Designing a nanobody against a GreA/GreB C-terminal domain-containing protein

The target is a transcription elongation factor GreA/GreB C-terminal domain-containing protein from Prolixibacteraceae.

Target sequence: MTSMTQENEIISVLDFERIMRCIVTAEKEYADQIVNLKQLKKRVLAAQKVQVDEIPPDIITMGSVIEIKTDDDNFTFKLELVYPEFENVRENKISVFSNLGSAIFLRKSNDVITYQAWGKEHRIKVLSIHYQPEAVGDFNI

Starting nanobody, numbered sequentially along its chain: QLQLVESGGGLVQAGGSMRLSCAASRNIIDYDMGWHRQAPGKQRELVAKITGGETFYADSVKGRFTISRDNTKNTVYLQMNSLKVEDTAVYYCAAEYANIGLLYWGQGTQVTVSS

This is the structural model for those sequences.
């Protein structure tokens, strides 16, 4: 598989270091089910590493709050992208290791993204980023 | 994130019965729950699904398998009766958050039906 991310995807050094620790731990726990994790790992490793204050404001980062539109024209969904231990779907906190979360991480506003669920392909558009921690100087881990 | 752990698999003679359980780490009331299976050399296939008040079964298991859920225990069951050798497979519990297709898998439990 050709890397689609060589020139286009950007990750902060902070997010890189934290997500790689989480990926290594998850590989031990989910070895039989790591297809999403393997693809996410490849993208993260290939991404350009920059300092947190160099992240463009249109990149979906850890802790970002975004709004997406699904194939249903009347359905929109606002979510916060979080690490797995903070997932809470009733509060719209979606794990970066979920099929949706891994598909949107490091993508940009206005991207059209596909991901698989239950043998079906879902297609979504990123409508907007309502909050990006880096844009407001929120560099907490 | 939601974690799913299957149990109850093992060896059973053809014509026998077996009940699989899937324990979820969180409340599952908002999820569609299902069982899939994968036989050696075959693609993973949906066996049974429960969505709200509706159930679905693959044709190959209708009348023999029953899916049920206990939301108070965050557990889903697959009752398998009149087992056949072709039911031999790894059985996976799956959960889908209904609004946006968030999908979670268990690590699977082996069911082996001997003739």
């Amino acid at each position: 598989m050709t890397s689609m991310t060589q020139e286009n995807e950007i990750i902060s050094v902070l997010d890189f270091e934290r997500i790689m620790r989480c990926i290594v731990t998850a590989e031990k726990e989910y070895a039989d089910q790591i297809v999403n994790l393997k693809q996410l790992k490849k993208r993260v490793l290939a991404a350009q590493k920059v300092q947190v204050d160099e992240i463009p404001p249109d990149i979906i980062t850890m802790g970002s709050v975004i709004e997406i539109k699904t194939d249903d024209d009347n359905f929109t969904f606002k979510l916060e992208l979080v690490y797995p231990e903070f997932e809470n779907v009733r509060e719209n906190k979606i794990s970066v290791f979920s099929n949706l979360g891994s598909a949107i991480f490091l993508r940009k506003s206005n991207d059209v993204i596909t991901y698989q669920a239950w043998g079906k392909e879902h297609r979504i558009k990123v409508l907007s980023i309502h909050y990006q921690p880096e844009a407001v100087g929120d560099f907490n881990i | 994130q939601l974690q799913l752990v299957e149990s109850g698999g093992g060896l059973v003679q053809a014509g026998g019965s077996m009940r699989l359980s899937c324990a979820a780490s969180r409340n599952i009331i908002d999820y569609d729950m299902g069982w899939h299976r994968q036989a050696p050399g075959k693609q993973r296939e949906l066996v049974a699904k429960i969505t709200g008040g509706e159930t679905f079964y693959a044709d190959s298991v209708k009348g023999r398998f029953t899916i049920s859920r206990d939301n108070t225990k965050n557990t889903v069951y697959l009752q398998m009766n009149s087992l056949k050798v072709e039911d031999t497979a790894v059985y996976y519990c799956a959960a889908e958050y209904a609004n946006i297709g968030l999908l979670y898998w268990g690590q699977g439990t082996q069911v082996t039906v001997s003739s």

All structures and effects described here come from computational prediction, and binding has not been measured.

1. Problem: What does Leu102Gln, in the binder's CDR3 loop, do to the starting design? Solution: Predicted binding is reduced, so the starting design remains the parent sequence. Leucine rests against target Ile94, whereas the glutamine variant cannot be placed reliably on the target. A polar amide probably suits this hydrophobic spot poorly.

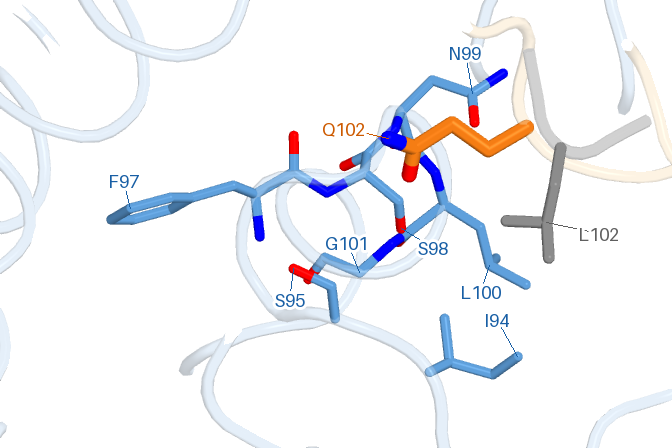
Leu102Gln overlaid on the parent's pose near target Ile94, Ser98 and Leu100, with the old side chain gray, the new one orange and target residues blue. The close-ups each come from a single predicted structure, whose polar contacts are dashed; only those that persist from model to model count as bonds in the text.

2. Problem: How does Tyr104Met, at the end of CDR3, fare? Solution: It is predicted to be deleterious and is dropped. Tyrosine lies against target Glu87 and hydrogen bonds to it, while methionine leaves the binding arrangement uncertain. Losing the ring and its hydroxyl may remove an anchor.

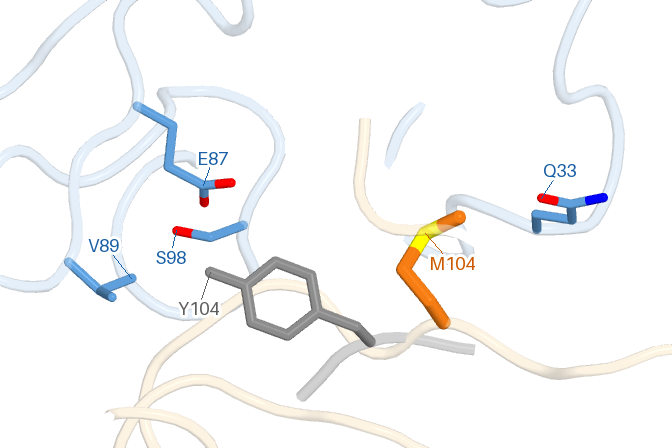
Tyr104Met with target Gln33, Glu87, Val89 and Ser98.

3. Problem: What happens when Gly101His adds a side chain in CDR3? Solution: Predicted binding is improved, and this becomes the parent sequence. The backbone hydrogen bond to target Asn99 persists, and histidine adds a hydrogen bond to target Asp72 and packing against target Tyr115 and His122. These gains appear to outweigh a lost contact between binder Asn99 and target Phe75.

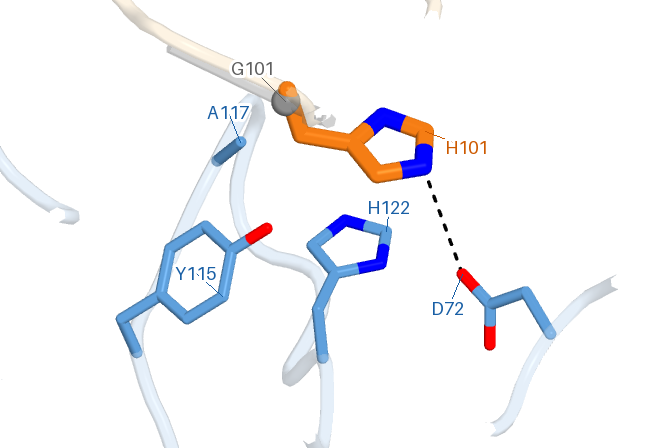
Gly101His with target Asp72, Tyr115 and His122.

4. Problem: What is the effect of Glu96Gly in CDR3? Solution: The replacement reduces predicted binding and is not kept. Glutamate hydrogen bonds to target Trp118 and packs against it, but glycine hardly reaches it. Contacts also shift elsewhere, including a lost bond from binder Arg26 to target Glu87. Less contact with the indole and a more flexible loop are plausible causes.

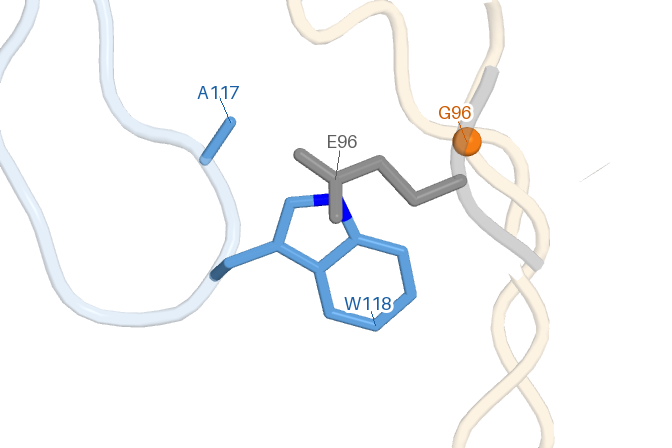
Glu96Gly with target Ala117 and Trp118.

5. Problem: How does Ile100Leu, an exchange of isomers in CDR3, turn out? Solution: It is predicted to be beneficial and joins the parent sequence. Leucine keeps the contacts with target Phe77 and Leu100 and the backbone hydrogen bond to target Tyr115, but trades target Phe75 for Ile94. Binder Asn99 also gains contact with target Phe77. Leucine's shape may fit this hydrophobic patch better, though no single contact clearly accounts for the gain.

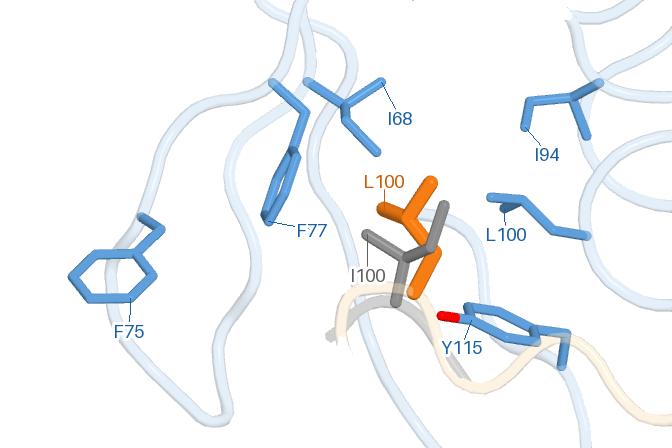
Ile100Leu with target Phe75, Phe77, Ile94 and Leu100.

6. Problem: What follows from Asn99Arg, next door in CDR3? Solution: Predicted binding improves, and arginine is carried forward. Both side chains lie against target Phe77, so the contacts do not explain the difference. The longer, cationic arginine might pair more favorably with an aromatic ring.

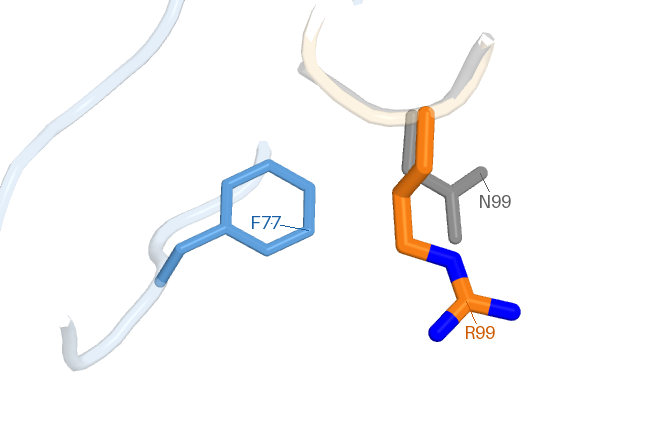
Asn99Arg with target Phe77.

7. Problem: How does the design respond to Tyr97Pro in CDR3? Solution: Predicted binding is greatly reduced, and tyrosine stays. Its ring sits against target Val89, whereas the proline variant yields no dependable model of the complex. Proline removes that ring and restricts the backbone, which may distort the loop.

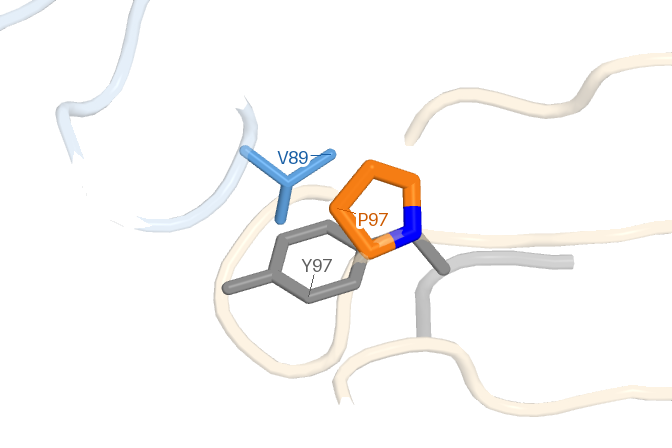
Tyr97Pro with target Val89.

8. Problem: What do Tyr31Val/Leu100Tyr, in CDR1 and CDR3, do together? Solution: The pair is predicted to be deleterious, and neither is kept. Binder Tyr31 touches target Val89, while valine only grazes target Arg90. The new Tyr100 retains leucine's contacts, reaches target Val89 and hydrogen bonds to target Asn92. Added contacts therefore need not make a better design, although this round cannot show which replacement is responsible.

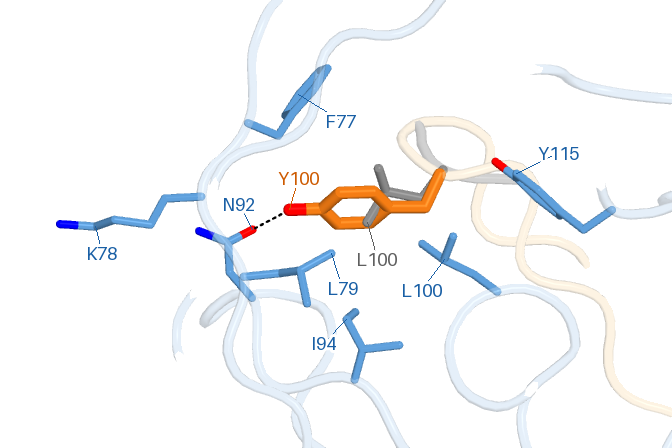
Leu100Tyr with target Phe77, Asn92, Ile94 and Leu100.

9. Problem: What does His101Thr do in CDR3? Solution: It sharply reduces predicted binding, so histidine is retained. Threonine still contacts target Asn99, Tyr115 and His122, and even hydrogen bonds to Tyr115. However, the bond to target Asp72 disappears, as do binder Leu100's backbone bond to target Tyr115 and binder Ala94's contact with target Trp118. The smaller, branched side chain may seat the loop less well.

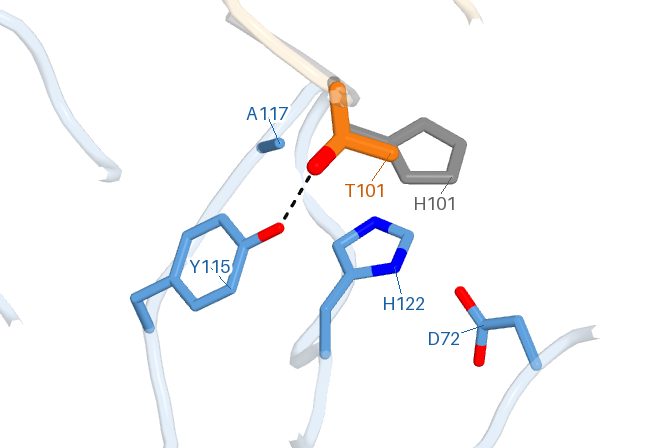
His101Thr with target Asp72, Tyr115 and His122.

10. Problem: How does Leu102Ile in CDR3 compare with the parent sequence? Solution: Predicted binding is essentially unchanged, and leucine stays. Both isomers nestle against target Ile94 and Leu100, with some contacts exchanged elsewhere. This site seems to accept different branching if the side chain remains hydrophobic.

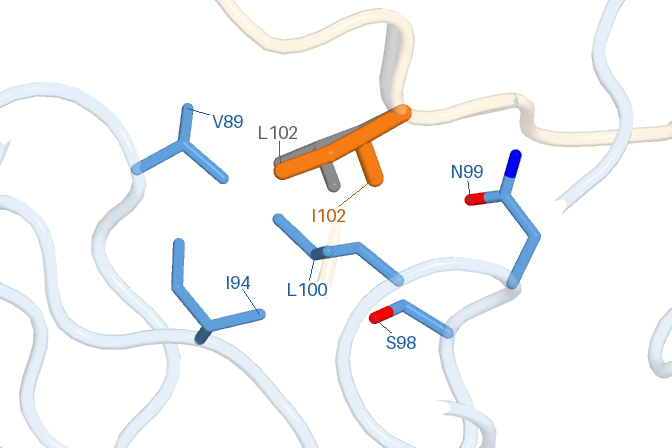
Leu102Ile with target Val89, Ile94 and Leu100.

11. Problem: What comes of Leu100Val in CDR3? Solution: It is predicted to be neutral and is not adopted. Valine loses target Ile94 but keeps target Phe77, Leu100 and the backbone bond to Tyr115, while binder Arg99 picks up target Phe75. The Ile94 contact thus appears dispensable, or its loss is compensated.

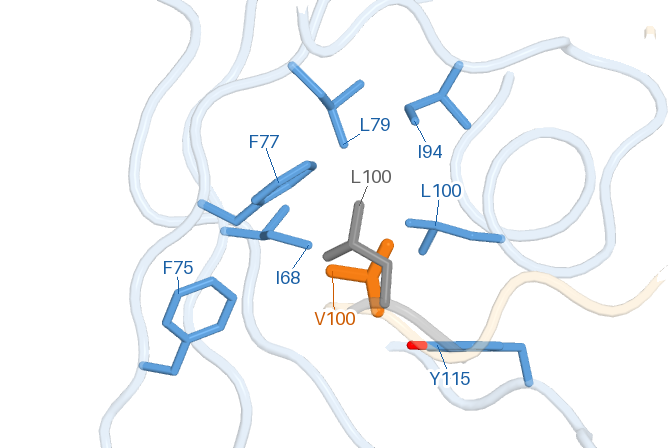
Leu100Val with target Phe75, Phe77, Ile94 and Leu100.

12. Problem: What is the result of Arg26His/Tyr104Arg, in CDR1 and CDR3? Solution: Together they reduce predicted binding, and the parent sequence stands. Arg26 hydrogen bonds to the backbone of target Glu85 and Glu87, whereas histidine finds no lasting partner. Arg104 forms a salt bridge with target Glu87 in place of tyrosine's hydrogen bond and packing, and binder Gln1 loses its bonds to target Pro84 and Ser95. The charge pair apparently cannot offset these losses, but either replacement could be at fault.

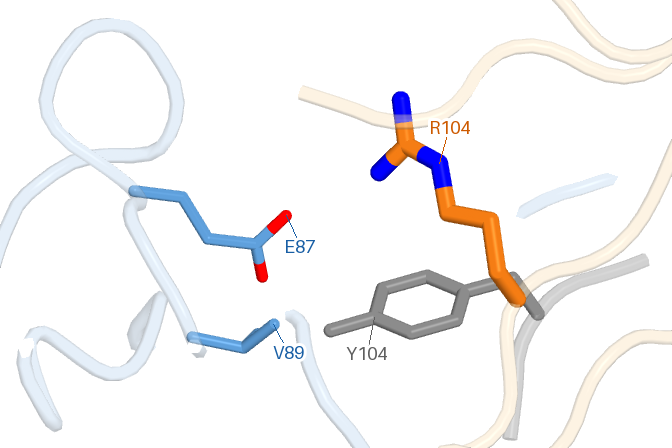
Tyr104Arg with target Glu87 and Val89.

13. Problem: How does Tyr104Asn behave on its own? Solution: It is predicted to be strongly deleterious and is discarded. Asparagine makes no persistent contact, giving up tyrosine's hold on target Glu87, and binder Gln1 and Gln3 lose hydrogen bonds to target Ser95 and Tyr30, respectively. The amide can hydrogen bond, but it probably lacks the reach.

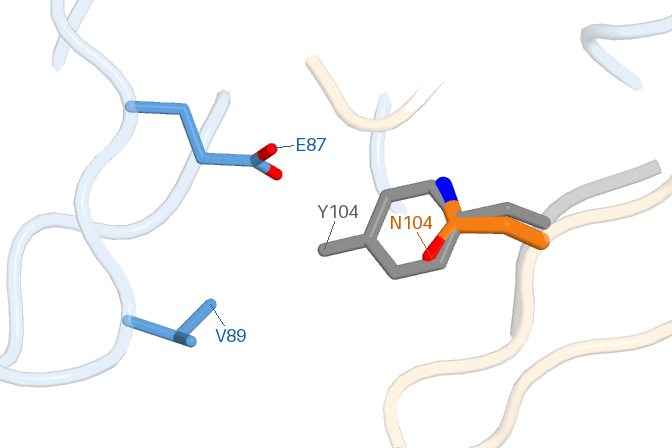
Tyr104Asn with target Glu87 and Val89.

14. Problem: What does Thr51Ser do in CDR2? Solution: Predicted binding stays about the same, and threonine remains. Neither residue engages the target consistently, which likely explains why removing a methyl group matters little.

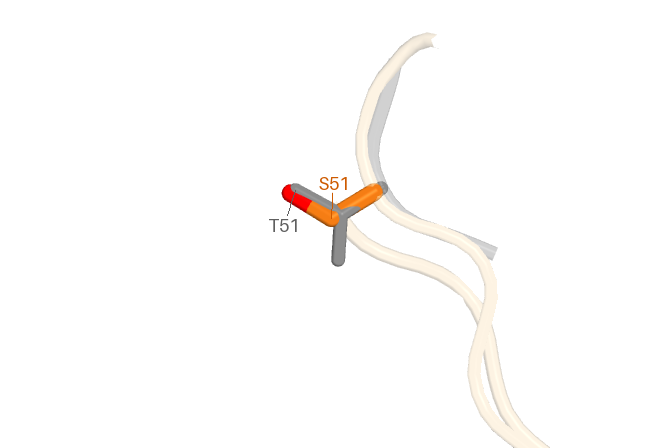
Thr51Ser, with no target residue near enough to draw.

15. Problem: What happens with Tyr104Thr in CDR3? Solution: Predicted binding is reduced, so the parent sequence keeps tyrosine. Threonine maintains neither the hydrogen bond nor the packing with target Glu87, and binder Gln1 loses its bonds to target Pro84 and Ser95. A hydroxyl on so short a side chain seems insufficient.

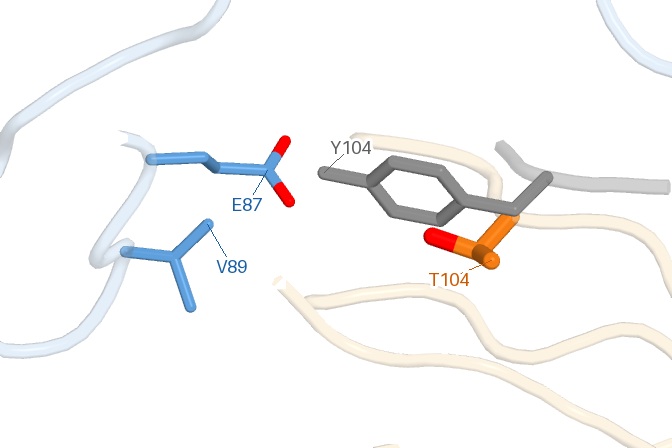
Tyr104Thr with target Glu87 and Val89.

16. Problem: How does Glu96Ser/Leu102Val, which shortens two CDR3 side chains, fare? Solution: The combination is predicted to be beneficial and becomes the parent sequence. Serine preserves glutamate's hydrogen bond and packing with target Trp118, while valine keeps target Leu100 and exchanges Ile94 for Val89. Binder Leu46 and Lys49 gain contact with target Trp118, and binder Asn27 gains a backbone hydrogen bond with target Arg90, although binder Gln1 loses its bonds to target Pro84 and Ser95. The binder may settle more favorably, but neither replacement can be credited alone.

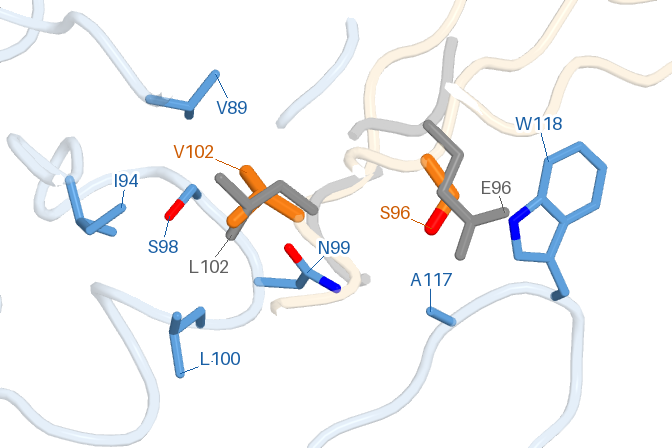
Glu96Ser/Leu102Val with target Val89, Ile94, Leu100 and Trp118.

The best design carries Glu96Ser/Asn99Arg/Ile100Leu/Gly101His/Leu102Val. Its predicted binding is greatly improved over the start, and its interface is modelled with confidence.

Final sequence: QLQLVESGGGLVQAGGSMRLSCAASRNIIDYDMGWHRQAPGKQRELVAKITGGETFYADSVKGRFTISRDNTKNTVYLQMNSLKVEDTAVYYCAASYARLHVLYWGQGTQVTVSS

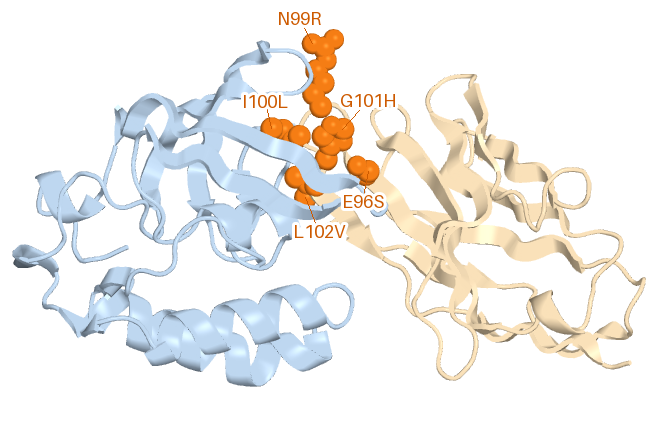
The whole final complex, with the target pale blue, the binder pale orange and side chains that differ from the start as orange spheres.

The predictions favor an interface carried by CDR3. Binder positions 100 and 102 suit aliphatic side chains facing the target's hydrophobic surface around Phe77, Val89, Ile94 and Leu100. Leucine or valine serves at binder position 100, and leucine or isoleucine at 102, as does valine alongside Ser96. Arginine is preferred to asparagine at binder position 99, beside target Phe75 and Phe77. Histidine is favored at 101, against target His122, although its bond to target Asp72 is absent from the final model.

Around this core, the models favor a side chain at binder position 96 that touches and hydrogen bonds to target Trp118, tyrosine at 97 against target Val89, and tyrosine at 104 reaching target Glu87. In the binder, they argue against glycine at 96, proline at 97, glycine or threonine at 101, glutamine at 102, and methionine or a short polar residue at 104.